The target is the molybdopterin synthase sulfur carrier subunit from Pseudomonadota.

Target sequence: MVKVVLSSGSVGQSLAGGQTEFEVEATTFRRLVLELERRFPGLGRQVEESMAVAIDGEIFQDAYAAELRPDSEVVLIPKIGGG

Starting antibody Fv, numbered sequentially along each chain: VH: QVQLVQSGAEVKKPGASVKVSCKASGYPITKLSIHWVRQAPGQGLEWMGRIIIKYDIIKYAPRLQDRVTMTRDTSTSTVYMELSSLRSEDTAVYYCARTFDQFTPSLDYWGQGTTVTVSS VL: DVVMTQSPLSLPVTLGQPASISCKSSQSLVSYNGKTRLNWFQQRPGQSPRRLIYEGSNRDSGVPDRFSGSGSGTDFTLKISRVEAEDVGVYYCMQSRNSSPTFGQGTRLEIK

Structure prediction before any mutation:
Amino acid sequence: MVKVVLSSGSVGQSLAGGQTEFEVEATTFRRLVLELERRFPGLGRQVEESMAVAIDGEIFQDAYAAELRPDSEVVLIPKIGGG
Amino acid sequence: QVQLVQSGAEVKKPGASVKVSCKASGYPITKLSIHWVRQAPGQGLEWMGRIIIKYDIIKYAPRLQDRVTMTRDTSTSTVYMELSSLRSEDTAVYYCARTFDQFTPSLDYWGQGTTVTVSS
Amino acid sequence: DVVMTQSPLSLPVTLGQPASISCKSSQSLVSYNGKTRLNWFQQRPGQSPRRLIYEGSNRDSGVPDRFSGSGSGTDFTLKISRVEAEDVGVYYCMQSRNSSPTFGQGTRLEIK
């Protein structure tokens, strides 16, 4: 199960029912986004349009085809870098 | 130049807690991730967890997650690691180390270490 | 999860002779951008660890050129071409392929 982490106070947290951490079964980032959208309507779109992605400690501009390990950590943060 | 300065040595009894500080200077702390690594006497290095300071995103080593807490105080450029329910096996030198990249755990710069002794 | 296995664990060496330390990972350390996420650290007696090598083969600033790292995928080597007295200490490999780094057991280098 891949661990998904959302920043506190984000739109992503609101769309995820207030959760900041949860697990998802996916072998690629693309499949992860589809699963996020199914589980939390609007979250998959928010990830694609408005979030920066770090997978296993590496920042991606476009993670579309990135392969995920079963123990991967996916951190989703707002693209606007100001804190 | 970057400096990580840790709090002084601690002597504790079993069952107590210890809180170790790590103060960063020479670089904005919000651009850092801080990792904690400990080393029991004569033993190797054990990763305890890390905090991505800008976002307050924390990951703990599973073996310690029930007893360790990491916090930040960006106003004093300081992070803290607290270990509760201390046992004699927790006797170690505790290090903080930073990443050059906010996410990749490169651990390119280390604090001086904090000796914690747990004895009855 | 990523297990790092060092050999040997104890390495007595004659001054001026070469030394070689092996590190093996249970998984590939090649990252998404093709970089090798393997680091080598030196810990001299009584000191904090110091990074020597990053990304498999790149020396950190101030590291003597007698230290070199090589390898790829899952098999890595740290070499010291001519051991000096100041090289006494424990050497660790560490993977940084994911957000939870893991260390090898350490190799204690001693002068015979």

Every structure and binding outcome here comes from prediction, not measurement.

Relative to the starting design, heavy I57L with heavy T104S is predicted to weaken the association greatly. Beforehand, heavy Ile57 in CDR-H2 rests against target Val5, and heavy Thr104 in CDR-H3 hydrogen-bonds to the backbone of target Gly57. Both substitutions are conservative, yet the mutant cannot be placed reliably on the target, and their effects cannot be separated. The starting design remains the incumbent, the best design so far.

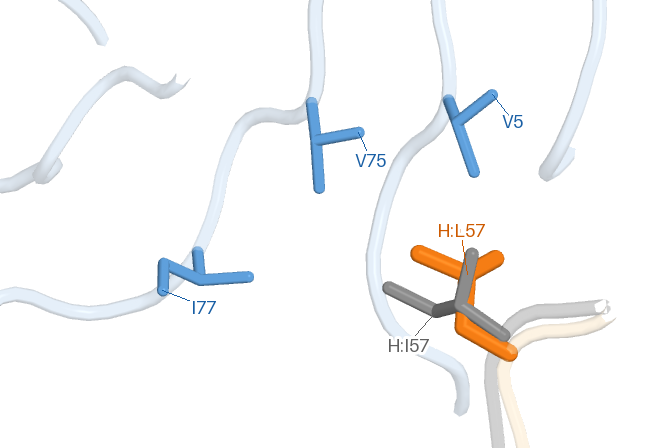
Heavy I57L is overlaid on the earlier pose near target Val5, Val75 and Ile77, with the old side chain gray, the new one orange and target residues blue. Each close-up shows one of several predicted models, with close polar atoms joined by dashes; some don't hold up in repeat predictions, and the text doesn't count them.

Against the target, light Q27R with light S28W makes for a far worse predicted binder. Both original CDR-L1 residues hydrogen-bond to target Arg69, light Ser28 through its backbone. Charge repulsion or the bulk of tryptophan could be responsible, but the mutant yields no dependable complex and is dropped.

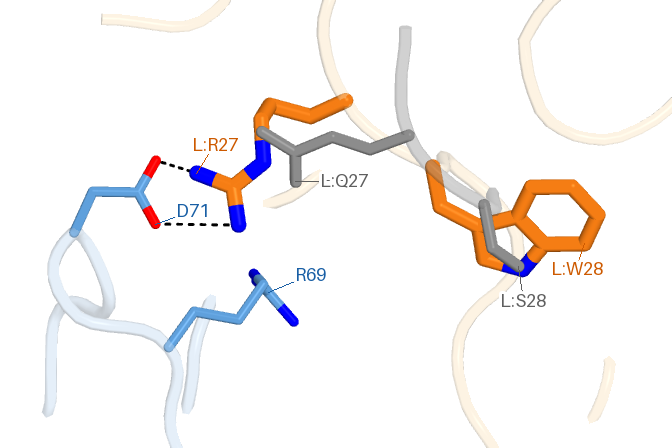
Light Q27R and S28W are shown with target Arg69 and Asp71.

The predicted consequence of light Y32Q with light N33Q is stronger binding. In CDR-L1, light Gln32 keeps the tyrosine's contacts with target Phe60, Ala66 and the Glu67 backbone, but gives up those with Ile55, Asp56 and Glu58. Light Asn33 only grazes target Glu58, whereas the longer Gln33 hydrogen-bonds to it and to the Ile59 backbone, and lies against Phe60. This reach may outweigh the losses, which include contacts of light Ser28 and Arg97 with target Arg69, although neither substitution is tested alone. The mutant becomes the incumbent.

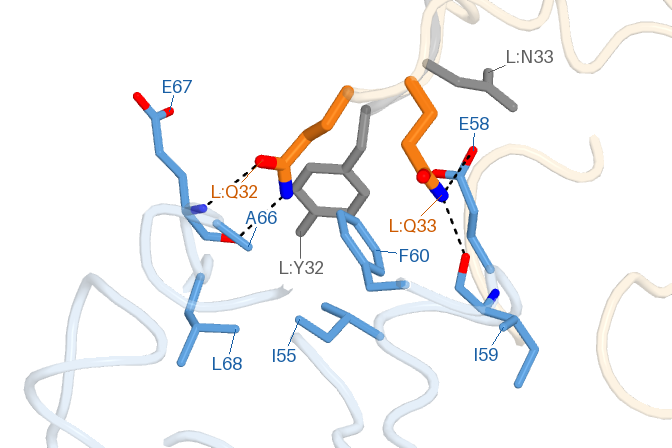
Light Y32Q and N33Q are shown with target residues including Glu58, Ile59, Phe60 and Glu67.

In the heavy Y55W mutant, the modelled interaction is essentially preserved. Either aromatic ring at this CDR-H2 position covers target Ser7 and Ile77, so the larger one appears to add little. Heavy Ile57 loses a contact with target Ser7, and the incumbent stands.

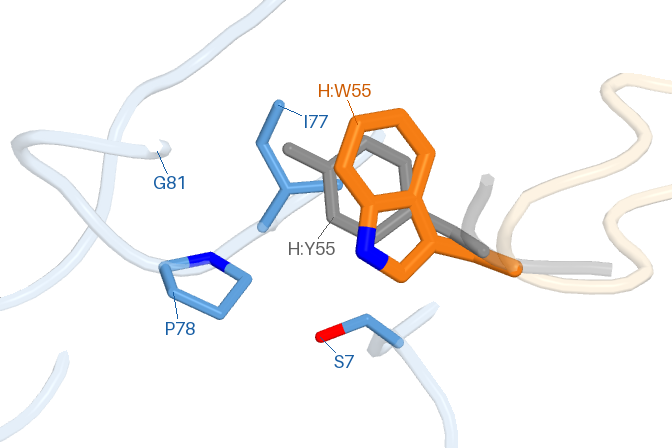
Heavy Y55W is shown with target Ser7, Ile77, Pro78 and Gly81.

Relative to the incumbent, heavy I57Y with light S99Y sharply weakens the predicted association. Heavy Ile57 touches target Val5 and Ser7, while light Ser99 in CDR-L3 hydrogen-bonds to target Glu73. Both tyrosines press against target Glu73 and Val75 and form new hydrogen bonds, but the salt bridge from heavy Arg50 to Glu73 disappears. Crowding out that charge pair plausibly costs more than the new contacts return, and neither substitution is kept.

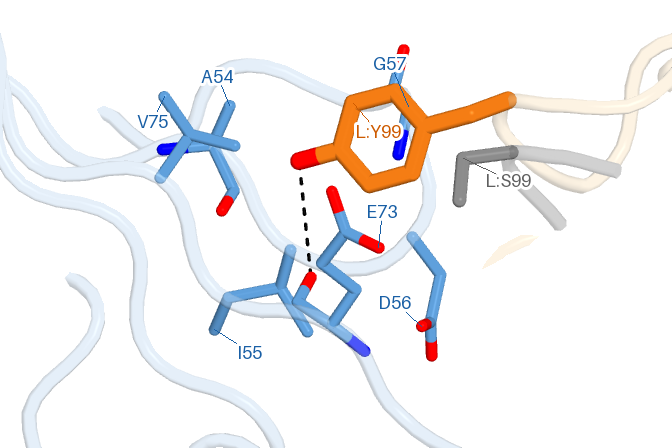
Light S99Y is shown with target residues including Asp56, Gly57, Glu73 and Val75.

Light R97H makes for a much worse binder in the prediction and is discarded. In the incumbent, this CDR-L3 arginine lies near the like-charged target Arg69, yet replacing it leaves no trustworthy binding arrangement. Its salt bridge to target Asp56 in the starting design suggests a role that the shorter, mostly neutral histidine cannot fill.

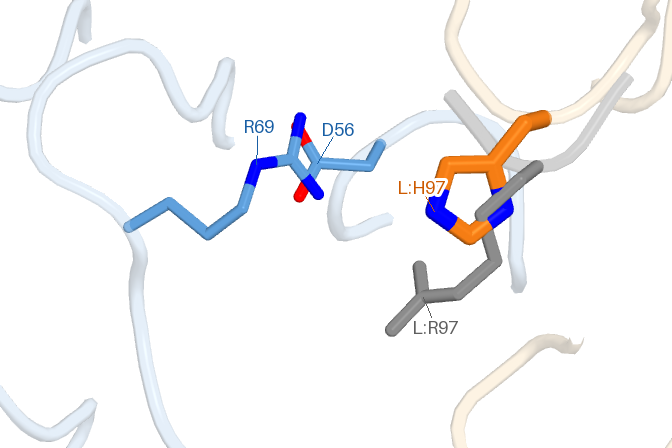
Light R97H is shown with target Asp56 and Arg69.

The computed consequence of heavy K31G is weaker binding, so lysine stays. Neither residue at this CDR-H1 position engages the target consistently, and the contacts do not explain the result. Glycine may make the loop more flexible.

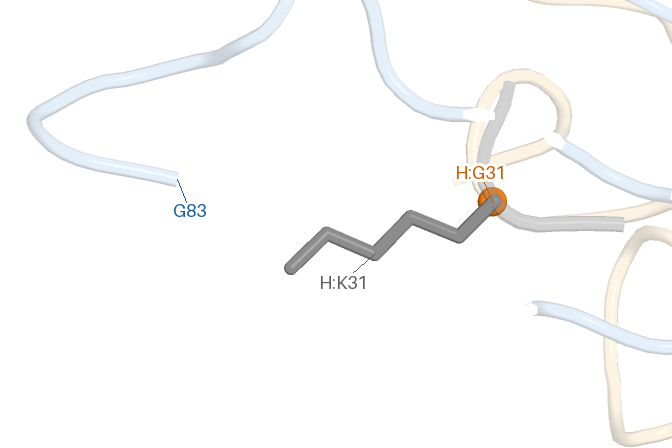
Heavy K31G is shown with target Gly83.

In the light Q33Y mutant, the predicted interaction is greatly weakened, and no reliable complex emerges. A rigid aromatic ring probably cannot reproduce the hydrogen bonds that the glutamine makes to target Glu58 and the Ile59 backbone. Glutamine is retained.

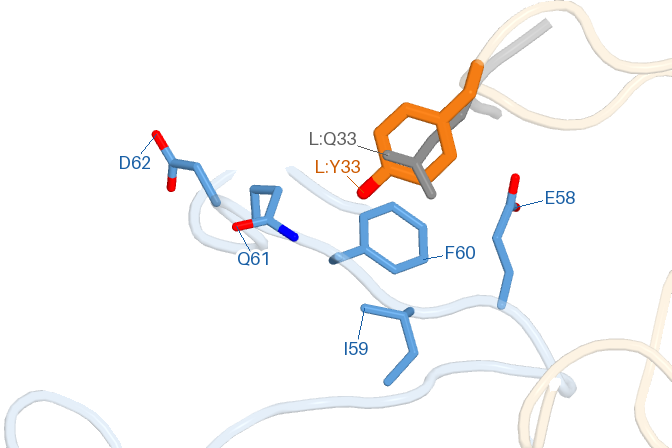
Light Q33Y is overlaid on the earlier pose beside target Glu58 through Asp62.

Relative to the incumbent, heavy Y55V is expected to weaken the association and is not kept. Valine still touches target Ser7 and Ile77, so no partner is lost. Since tryptophan is tolerated here, the smaller side chain may simply cover this surface less fully than a ring does.

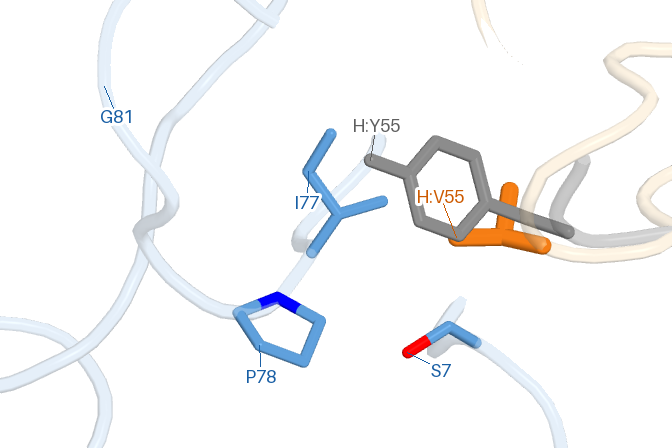
Heavy Y55V is shown with target Ser7, Ile77, Pro78 and Gly81.

Against the target, heavy I57T makes for a worse modelled binder, and isoleucine stays. Threonine keeps the contact with target Val5 but loses Ser7. Because that contact also lapses in heavy Y55W without evident cost, the likelier cause is a smaller, more polar side chain facing the hydrophobic valine.

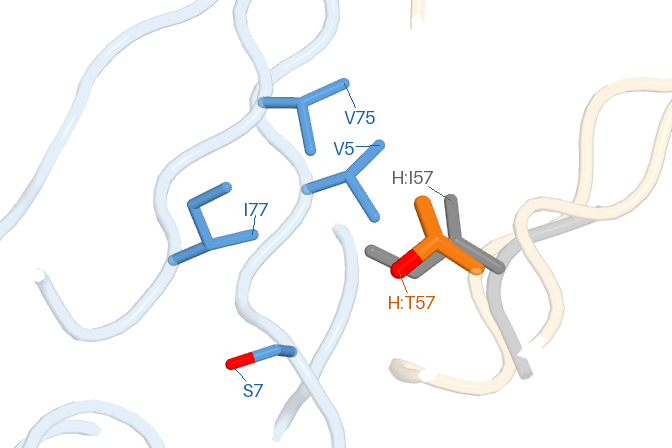
Heavy I57T is shown with target Val5, Ser7, Val75 and Ile77.

The consequence of heavy Y55E with light K35N is far weaker predicted binding. The mutant has no well-defined position on the target and is set aside. Glutamate would put a charge where tyrosine covers the nonpolar target Ile77, while asparagine removes a CDR-L1 positive charge that just reaches target Glu58. Either or both could matter.

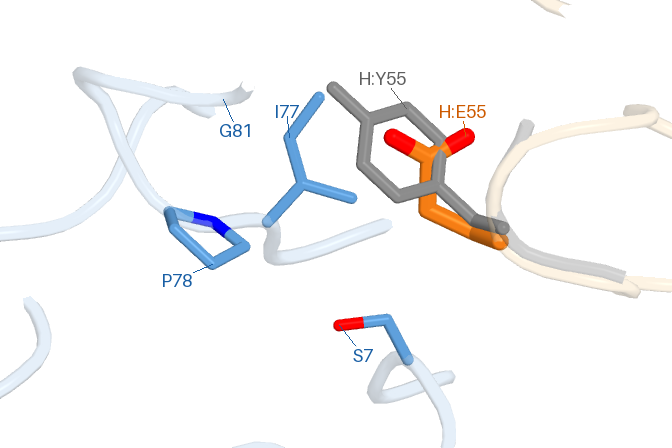
Heavy Y55E is overlaid on the earlier pose near target Ser7, Ile77, Pro78 and Gly81.

In the light S99T mutant, the computed interaction is strengthened. Threonine keeps the serine's hydrogen bond to target Glu73 and adds packing against Asp56 and Glu73, while light Arg37 settles against target Glu58. The extra methyl group seems to fill space without displacing heavy Arg50. This mutant becomes the incumbent.

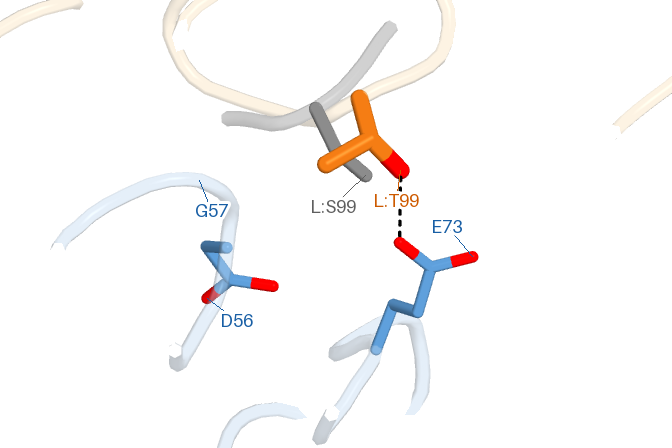
Light S99T is shown with target Asp56, Gly57 and Glu73.

Relative to that incumbent, heavy S106D strengthens the predicted association and is carried forward. Neither serine nor aspartate at this CDR-H3 position makes a lasting contact with the target. Elsewhere, heavy Lys54 gains a hydrogen bond to the backbone of target Gly82, which suggests an indirect effect, although the contacts do not show how it arises.

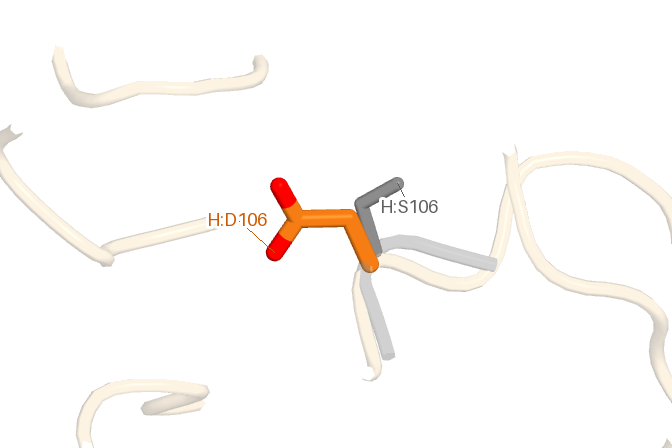
Heavy S106D is shown with no target residue close enough to draw.

Heavy T104Q makes for a worse predicted binder and is dropped. Glutamine lies against target Gly57 and still hydrogen-bonds to its backbone, but the bond between the two main chains is lost. The β-branched threonine may hold CDR-H3 in the shape this pairing needs.

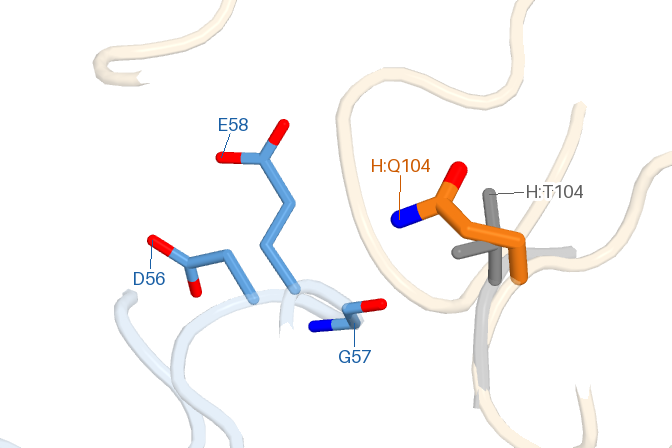
Heavy T104Q is shown with target Asp56, Gly57 and Glu58.

The modelled consequence of light R37I is much weaker binding, leaving the incumbent in place. This CDR-L1 arginine lies along target Glu58 and forms a salt bridge with it. Isoleucine has neither the charge nor the reach to do the same, which may be why no convincing complex forms.

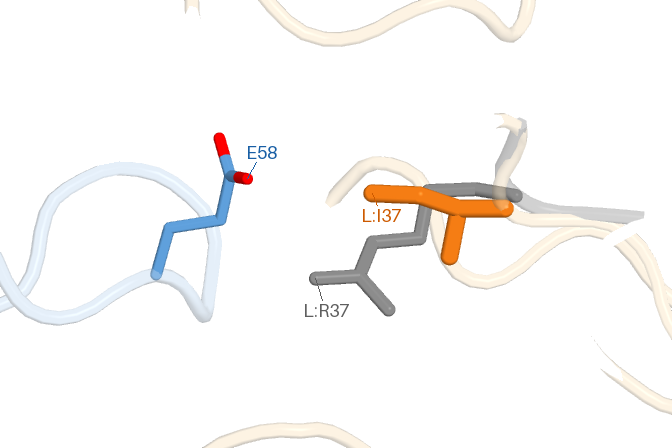
Light R37I is shown with target Glu58.

The best design overall carries light Y32Q, N33Q and S99T together with heavy S106D. It is predicted to bind far better than the starting design, with a confidently modelled interface.

Final sequence: VH: QVQLVQSGAEVKKPGASVKVSCKASGYPITKLSIHWVRQAPGQGLEWMGRIIIKYDIIKYAPRLQDRVTMTRDTSTSTVYMELSSLRSEDTAVYYCARTFDQFTPDLDYWGQGTTVTVSS VL: DVVMTQSPLSLPVTLGQPASISCKSSQSLVSQQGKTRLNWFQQRPGQSPRRLIYEGSNRDSGVPDRFSGSGSGTDFTLKISRVEAEDVGVYYCMQSRNTSPTFGQGTRLEIK

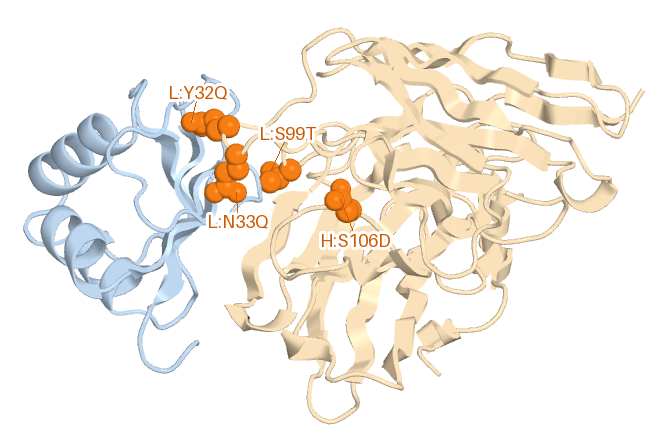
The final complex is shown with the target pale blue, the binder pale orange and side chains that differ from the start as orange spheres.

The predictions favor a binder that meets the target's acidic residues with arginines: heavy Arg50 at target Glu73, light Arg37 at Glu58 and light Arg97 at Asp56. Around these pairs they favor well-fitted polar side chains. Light Ser31 and the Gln32 and Gln33 pair engage the target loops bearing Glu58, Phe60 and Glu67, light Thr99 bonds to target Glu73, and heavy Thr104 pairs with the backbone of target Gly57. Away from direct contact, lysine is preferred to glycine at heavy 31, and aspartate to serine at heavy 106.

For the nonpolar strand surface, the predictions favor an aromatic ring at heavy 55 over target Ile77 and isoleucine at heavy 57 against target Val5. Heavy Phe103, which is never varied, also covers target Ala54, Ile59 and Ile77. The predictions argue against removing interface arginines, shrinking the side chains at heavy 55 and 57, placing tyrosine at light 33, or crowding target Glu73 with large rings, even when doing so adds contacts.